# A nanobody against a Rhodospirillales ferredoxin domain

The starting design was a nanobody that sat with its CDR2 against the loops of its target, a (2Fe-2S) ferredoxin domain-containing protein from Rhodospirillales, possibly represented here by a single domain.

Target: MPEDPPPFFDHHVFVCTNKGGCADEGSKKLAKHMKSQAKAMGLKRVRVNTTGCMGRCKFGPVFAVYPEGVWYSPQDRDDVEEILATHLRDGGRVERLMLPGRKR

Starting nanobody: EVQLVESGGGLVQAGGSLRLSCVASGIIIEEYIMAWYRQPPGNERDWVATIVEDLPTYADSVKGRFTVSRDNAKNTLYLQMNSLEPEDTATYYCWDRKNKIWGQGTLVTVSS

The predicted pose of the binder on its target:
């Protein structure tokens, strides 16, 4: 079996900013806050990008973290900071904010 | 108007069970992320469990003892609490994450 190459980033965060969905829930401001705080915390190999709809706007704001495949719904700046500290810095998870997918 | 009304709290001995109910009006709970929190006497509210669609997640302190579920036909969220411990004593709140609406709470007291 071929091996996947290592990822470019340790944590790549995709933030849905779909207009009429996650953007109306303030996801753009929360993404900007995450970018700023990741830099202030000195987190290396962390990338935050905004996207269009990723199919979960019903649960917006939606923040998807890769390569782990963990999706969150932070509601405010404090939630974003908890994701930064607990998951992106310390390797844990913020279980109360997780959006679980179905197993196949 | 969104309203959440909790019931089912009471006094129970350690090792016992209770089922809490949260009846919602003004929303369709199937479409929302719903959660249970609890506030022990003299402490802050703590997260207990969340349900997204039909998929629950739990705080470590309650895993294996508590089960969250919902009955969409009755628009009601449940928390089944088994193997209760005195540390579970708290006022339990139902919470709608999207609208940020709390219920009034229902008191659970677990005696030793």
């Amino acid at each position: 079996m071929p091996e996947d190459p290592p990822p470019f980033f340790d944590h790549h965060v995709f933030v849905c900013t779909n207009k009429g969905g996650c953007a109306d829930e303030g996801s753009k401001k929360l993404a900007k806050h995450m970018k700023s705080q990741a830099k202030a915390m000195g987190l290396k190999r962390v990338r935050v990008n905004t996207t269009g709809c990723m199919g979960r706007c019903k649960f917006g704001p939606v923040f998807a973290v890769y390569p782990e495949g963990v999706w969150y719904s932070p509601q405010d700046r404090d939630d974003v900071e908890e994701i930064l500290a607990t998951h992106l810095r310390d390797g844990g998870r913020v279980e109360r904010l997780m959006l679980p997918g179905r197993k196949r | 108007e969104v309203q959440l009304v909790e019931s089912g709290g009471g006094l129970v001995q350690a090792g016992g069970s209770l089922r809490l109910s949260c009846v919602a009006s003004g929303i369709i709970i199937e479409e929302y992320i719903m959660a249970w929190y609890r506030q022990p006497p003299g402490n802050e509210r703590d997260w207990v469990a969340t349900i997204v669609e039909d998929l629950p997640t739990y705080a470590d302190s309650v895993k294996g003892r508590f089960t969250v579920s919902r009955d969409n036909a009755k628009n009601t969220l449940y928390l089944q609490m088994n193997s209760l411990e005195p540390e579970d004593t708290a006022t339990y709140y139902c919470w709608d994450r999207k609208n940020k609406i709390w219920g009034q709470g229902t008191l659970v007291t677990v005696s030793s």

All structures were computed rather than measured, so read every effect on binding as a prediction. Numbering is sequential along each chain, with no antibody scheme.

In CDR2, V52 and L55 covered target P100, and L55 continued along target G101 and R102. E53 and D54 both formed salt bridges with that arginine. Target F59 lay against the binder's I33, V52 and E53, while R97 of CDR3 rested on target Q75. From the framework, W47 leaned on target E95 and R96, and K63 paired with the same glutamate, although D60 put a like charge nearby.

## E31R, D54H, Y58A and K100E

In this mutant, D54H removed a salt-bridge partner of target R102. The other substitutions replaced marginal contacts: E31 with target K58, Y58 with target E95, and K100 with target Q75.

With all four introduced, what we saw was much looser predicted binding. No reliable pose emerged. The charge reversals at 31 and 100 may have been poorly matched to the surface, but no single substitution could be blamed.

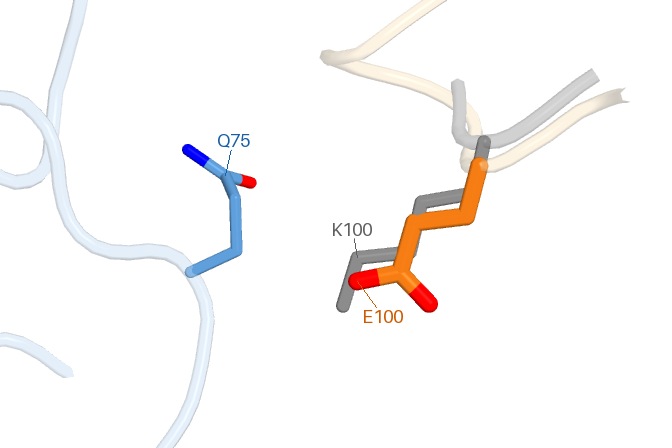
K100E near target Q75, with the old side chain in gray, the new one in orange and the target in blue. Here and below, any dashes link polar atoms that lie close in one sampled model; the discussion ignores those that don't recur across predictions.

## R97L

The binder's R97 lay against target Q75, and this mutant exchanged it for a shorter, nonpolar leucine.

R97L likely disfavored complex formation, and the nanobody no longer settled into a convincing position. I would infer that this spot suits a side chain with polar groups, since leucine offers a glutamine no hydrogen-bonding partner.

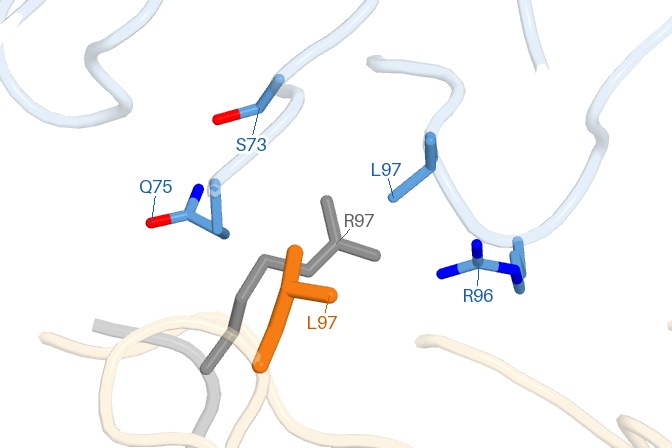
Binder R97L with target S73, Q75, R96 and L97.

## L55H, T57D, R97K and K100R

L55 covered target P100 through R102, and T57 grazed target E95. In CDR3, R97 rested on target Q75 and K100 just reached it.

The predicted effect of these substitutions on binding was strongly negative. Placement became uncertain, leaving no new contacts to interpret. An aspartate near target E95 could have been repulsive, though it was only one of four suspects.

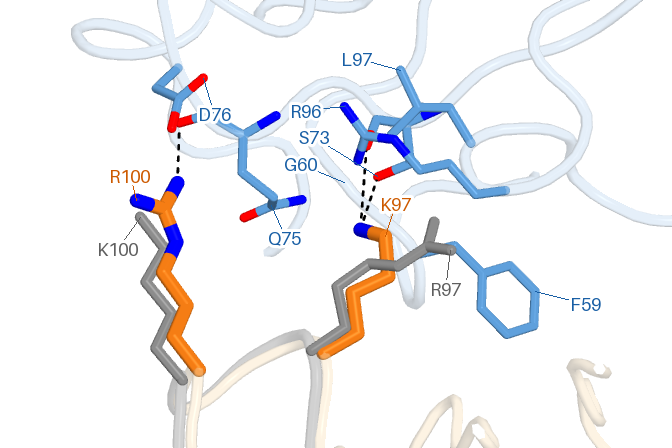
R97K and K100R with target residues including S73, Q75 and D76.

## V52Y, D54F, L55I and R97L

V52 sat against target F59 and P100, D54 paired with target R102, and L55 followed the same loop. R97, beside target Q75, again became leucine.

Computed binding after these substitutions was far weaker, with no trustworthy pose. R97L had already hurt alone. The larger drop suggested a further cost in CDR2, perhaps from crowding a tyrosine into the valine's space.

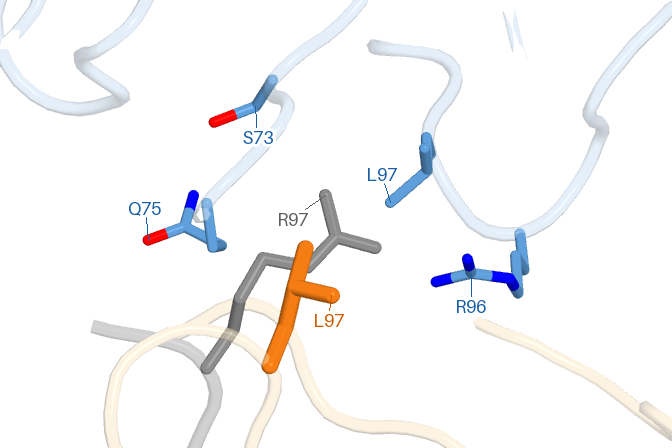
Binder R97L beside target S73, Q75, R96 and L97.

## Y58F

Y58 only brushed target E95, and this substitution removed its hydroxyl while keeping the ring.

Should the binder carry Y58F, its affinity was predicted to hold about steady. Phenylalanine made the same glancing contact, so the hydroxyl apparently contributed little. The starting sequence remained the best design so far.

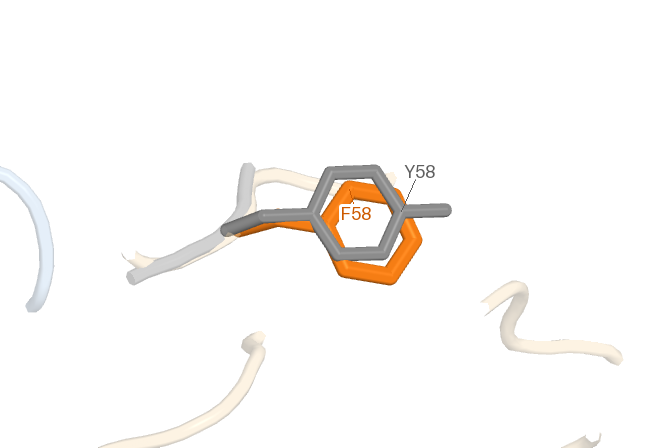
Y58F, with no target residue near enough to be drawn.

## L55R

L55 lay along target P100, G101 and R102. Arginine offered a longer chain with a positive tip.

When L55R was introduced, modeled binding stayed roughly level. The arginine kept target P100, reached target K103 and hydrogen-bonded to the backbone of target G101, but gave up packing on target G101 and R102. Gains and losses may have canceled, and the substitution was not kept.

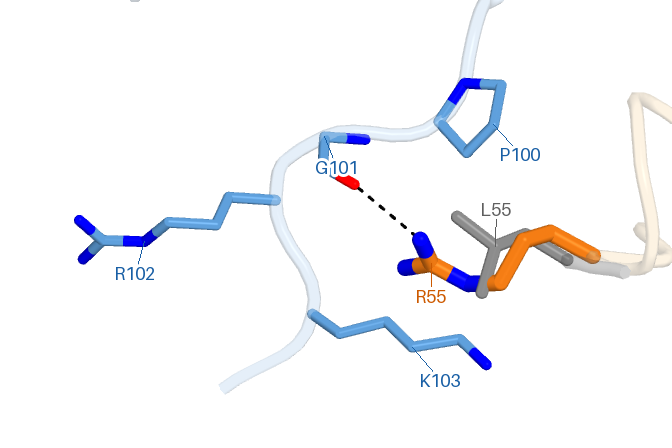
L55R along target P100, G101, R102 and K103.

## E53I and L55R

This mutant combined L55R, on the target's P100 loop, with isoleucine in place of E53, which touched target F59 and formed a salt bridge with target R102.

The pair likely disfavored complex formation, and no dependable pose was found. Because L55R alone had been neutral, suspicion fell on E53I, at least in this combination. Isoleucine could plausibly pack on a phenylalanine but could not complement an arginine's charge.

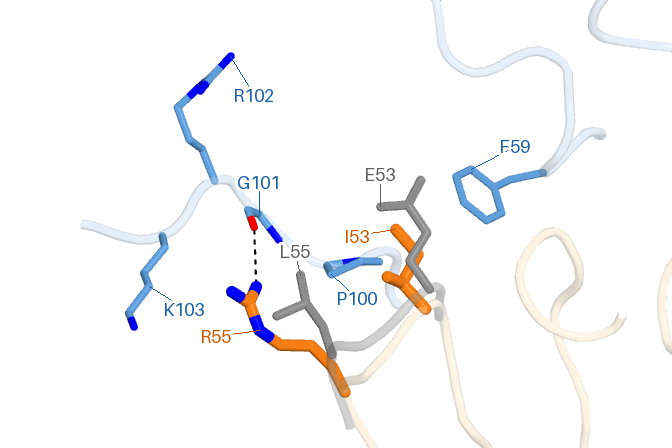
E53I and L55R with target F59 and P100 through K103.

## I33M, T50S, Y58D and R97L

I33 contacted target F59 and R97 contacted target Q75. T50 and Y58 lay at the margins of target R96 and E95, respectively.

The modeled effect on binding was negative, and the complex was poorly defined. R97L alone had produced a similar setback, so little could be learned about its three companions.

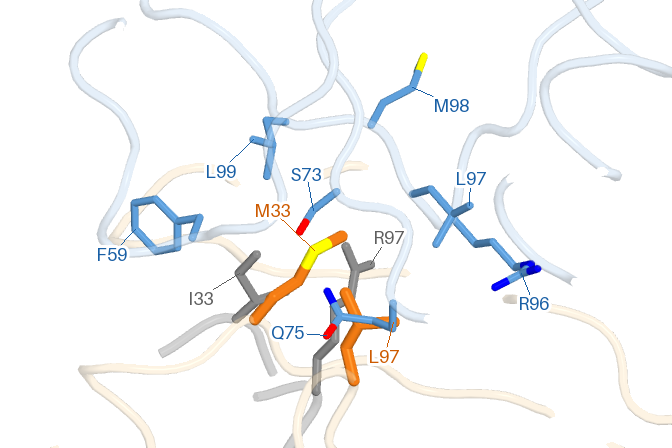
Binder I33M and R97L with target F59, Q75, L97, L99 and their neighbors.

## E53K

E53K reversed the charge of the residue that lay on target F59 and paired with target R102.

Predicted binding after E53K was much weaker, and the nanobody lacked a credible pose. Lysine would have replaced an attraction with a repulsion in a basic neighborhood. Together with the E53I mutant, this argued for an acid at position 53.

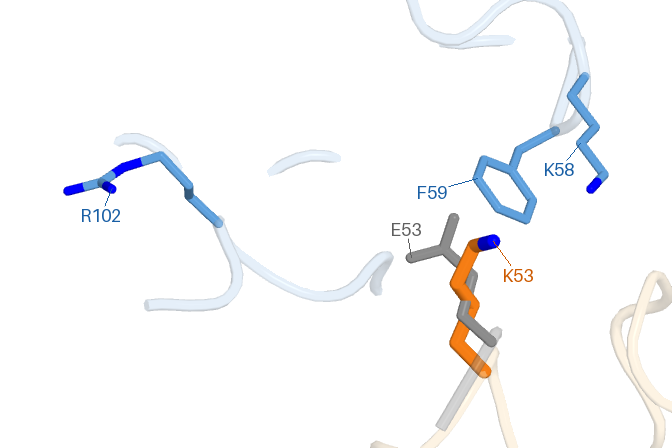
E53K among target K58, F59 and R102.

## I33M and R97H

Methionine replaced the branched I33 on target F59, and histidine replaced R97 on target Q75.

With both in the binder, its affinity was predicted to rise, and this became the best design so far. M33 now packed against target L97 and L99. H97 stayed on target Q75 and added a hydrogen bond to the backbone of target S73. The binder's K100 also settled onto target Q75 and formed a salt bridge with target D76.

Flexible methionine seemed suited to the leucine patch, and compact, polar histidine to the exposed backbone, but their contributions were not separated.

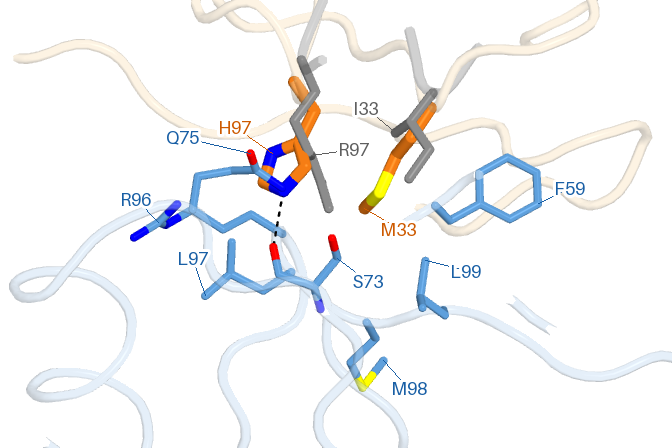
Binder I33M and R97H with target F59, S73, Q75, L97 and L99.

## P56T

On the design carrying M33 and H97, threonine replaced P56, a CDR2 residue with no consistent target contact.

With P56T introduced, what we saw was much tighter predicted binding, making this the best design so far. T56 itself only skimmed target P100, but the binder's T50 and T57 now both packed against that proline. Removing the binder's proline ring probably freed the backbone and let CDR2 fit more closely, so the benefit seemed largely indirect.

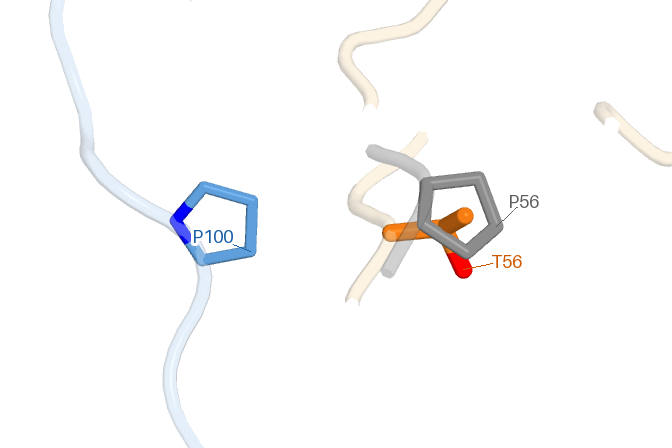
P56T near target P100.

## M33I and H97S

In the design now carrying T56, M33 lay on target L97 and L99, while H97 hydrogen-bonded to target Q75 and the backbone of target S73. This mutant restored isoleucine at 33 and put serine at 97.

These substitutions likely disfavored complex formation strongly, leaving no reliable pose. Isoleucine may have missed the leucines, and serine, although polar, may have been too short to replace histidine. Either or both could have been responsible.

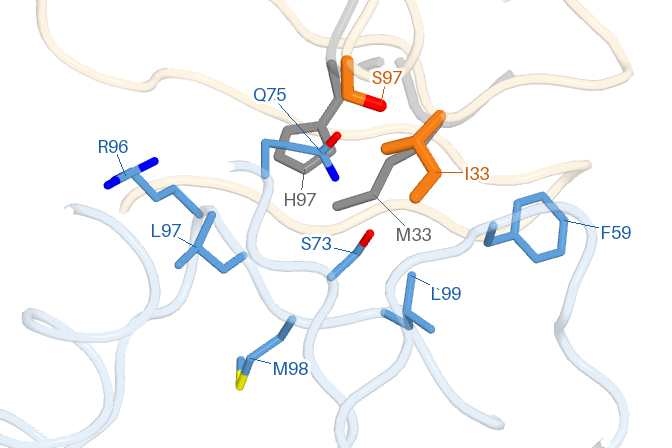
Binder M33I and H97S with target S73, Q75, L97, L99 and nearby residues.

## E31Y, E53R, T56E and T57Y

E31 grazed target K58 and F59. E53 still touched target F59, but its salt bridge was now with target R56. T56 skimmed target P100, and T57 packed against it.

The computed effect on binding was severely negative, and the nanobody could not be placed with confidence. E53R repeated the charge reversal that had been costly with lysine, making it a reasonable suspect, although the other three could have contributed.

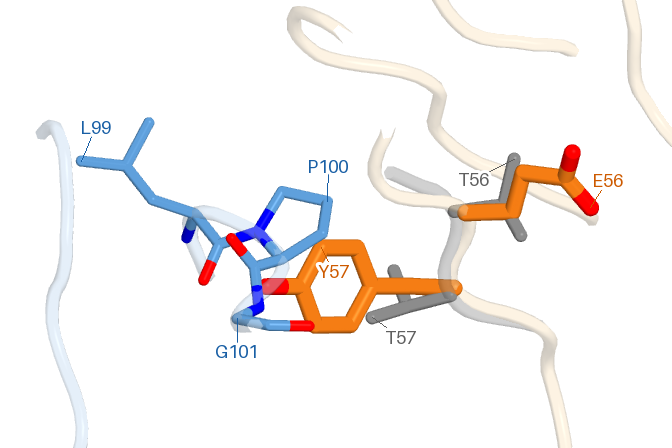
T56E and T57Y, laid onto the earlier design's pose, with target L99, P100 and G101.

## Y32Q, T56Y, H97L and K98A

Y32 and T56 made light contact with target F59 and P100, respectively. H97 held its hydrogen bonds to target S73 and Q75, and K98 formed a salt bridge with target E25.

Binding after these substitutions was predicted to be far weaker, without a well-defined complex. Leucine and alanine could not supply those polar CDR3 interactions. That fitted the earlier R97L result, though the cost could not be assigned to one position.

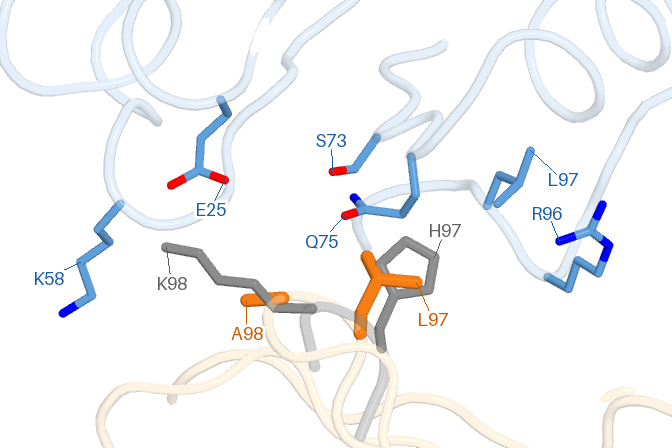
Binder H97L and K98A with target residues including E25, S73 and Q75.

## T50I, D54S, L55S and K100R

T50 packed on target P100, and L55 spanned target P100 through R102. D54 and K100 formed salt bridges with target R102 and D76, respectively.

Should the binder carry this set, its affinity was expected to fall sharply. I50 contacted target R96 instead of P100, S54 merely brushed target K103, and S55 retained only target P100. R100 preserved the salt bridge and packed on target Q75.

Elsewhere, M33 lost target L99 and T57 lost target P100. The damage probably reflected a general loosening around that target loop.

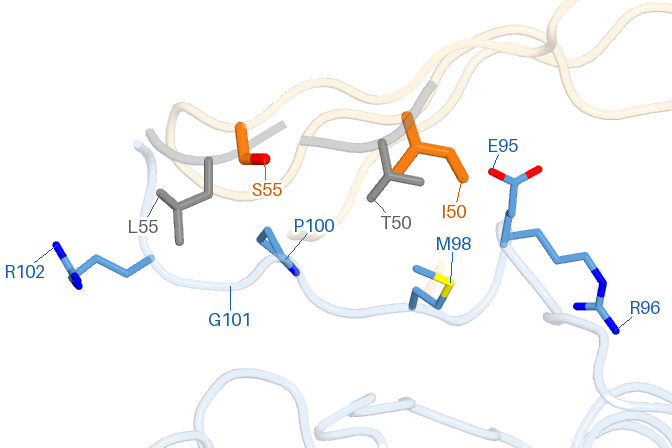
T50I and L55S with target R96, P100, G101, R102 and their neighbors.

## I29L, E31D, L55M and T57L

I29 had no regular target contact, and E31 only grazed target K58 and F59. L55 covered target P100 through R102, while T57 rested on target P100.

When these four were introduced, modeled binding tightened, and the mutant became the best design so far. D31 packed against target K58 and formed a salt bridge with it. M55 preserved the leucine's contacts, L57 lay against target M98, and L29 made no steady contact.

The shorter acid and the leucine–methionine packing were both plausible sources of the gain, but neither was tested alone.

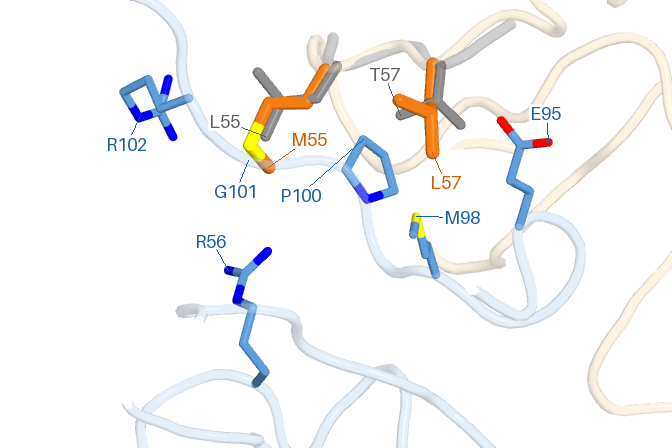
L55M and T57L with target residues including M98, P100, G101 and R102.

## D54Y

In this updated design, D54 still paired with target R102. Tyrosine replaced that charge with an aromatic ring.

D54Y likely left complex formation about unaffected, and it was not adopted. Y54 made no lasting target contact. The contacts did not explain why the loss cost so little, but the salt bridge appeared dispensable in this background.

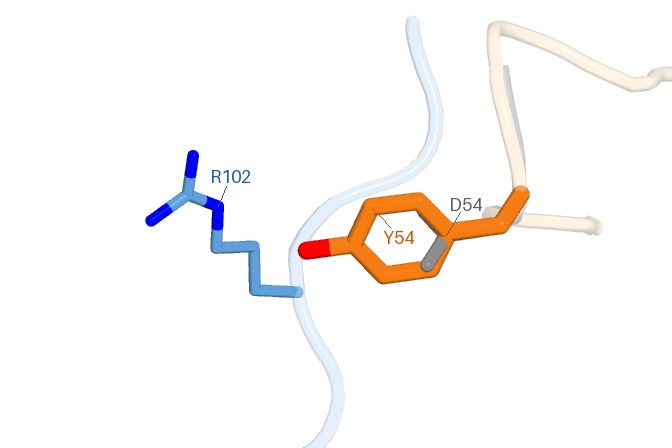
D54Y near target R102.

## What this target wants from a binder

The best design overall carried I29L, E31D, I33M, L55M, P56T, T57L and R97H. It had a confidently modeled interface and was predicted to bind far better than the starting nanobody.

Final nanobody: EVQLVESGGGLVQAGGSLRLSCVASGIILEDYMMAWYRQPPGNERDWVATIVEDMTLYADSVKGRFTVSRDNAKNTLYLQMNSLEPEDTATYYCWDHKNKIWGQGTLVTVSS

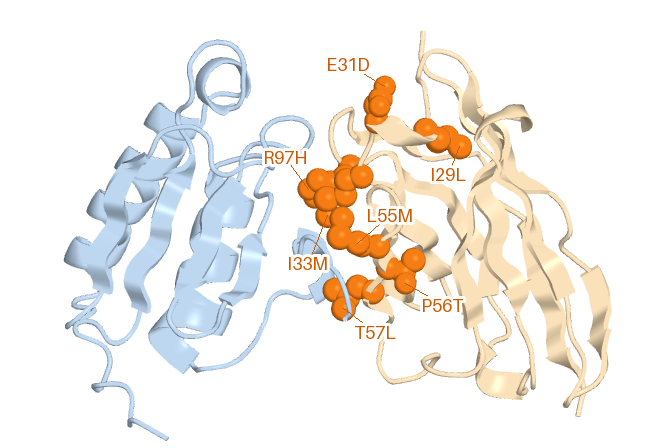
The final complex, with the target in pale blue, the binder in pale orange and side chains that differ from the start as orange spheres.

The predictions favored close, largely nonpolar packing along the target's M98 to R102 loop. The binder's M33 met target L99, L57 met target M98, and T50, V52 and M55 gathered around target P100. Threonine in place of proline at 56 gave the clearest single gain, probably by letting CDR2 adjust. Position 55 accommodated long side chains of differing polarity. Framework W47 remained on target E95 and R96, but was never varied.

Around that core, the models favored complementary charge and hydrogen bonding. The binder's acids at 31 and 53 faced target K58 and R56, and its lysines at 98 and 100 faced target E25 and D76. Histidine at 97 suited target Q75 and the backbone of target S73. Of these charged positions, 53 had the firmest support, whereas the acid at 54 and the hydroxyl at 58 appeared optional.

The predictions argued against a positive or nonpolar residue at binder position 53, leucine at 97, a return to proline at 56, and combinations that thinned the packing around target P100.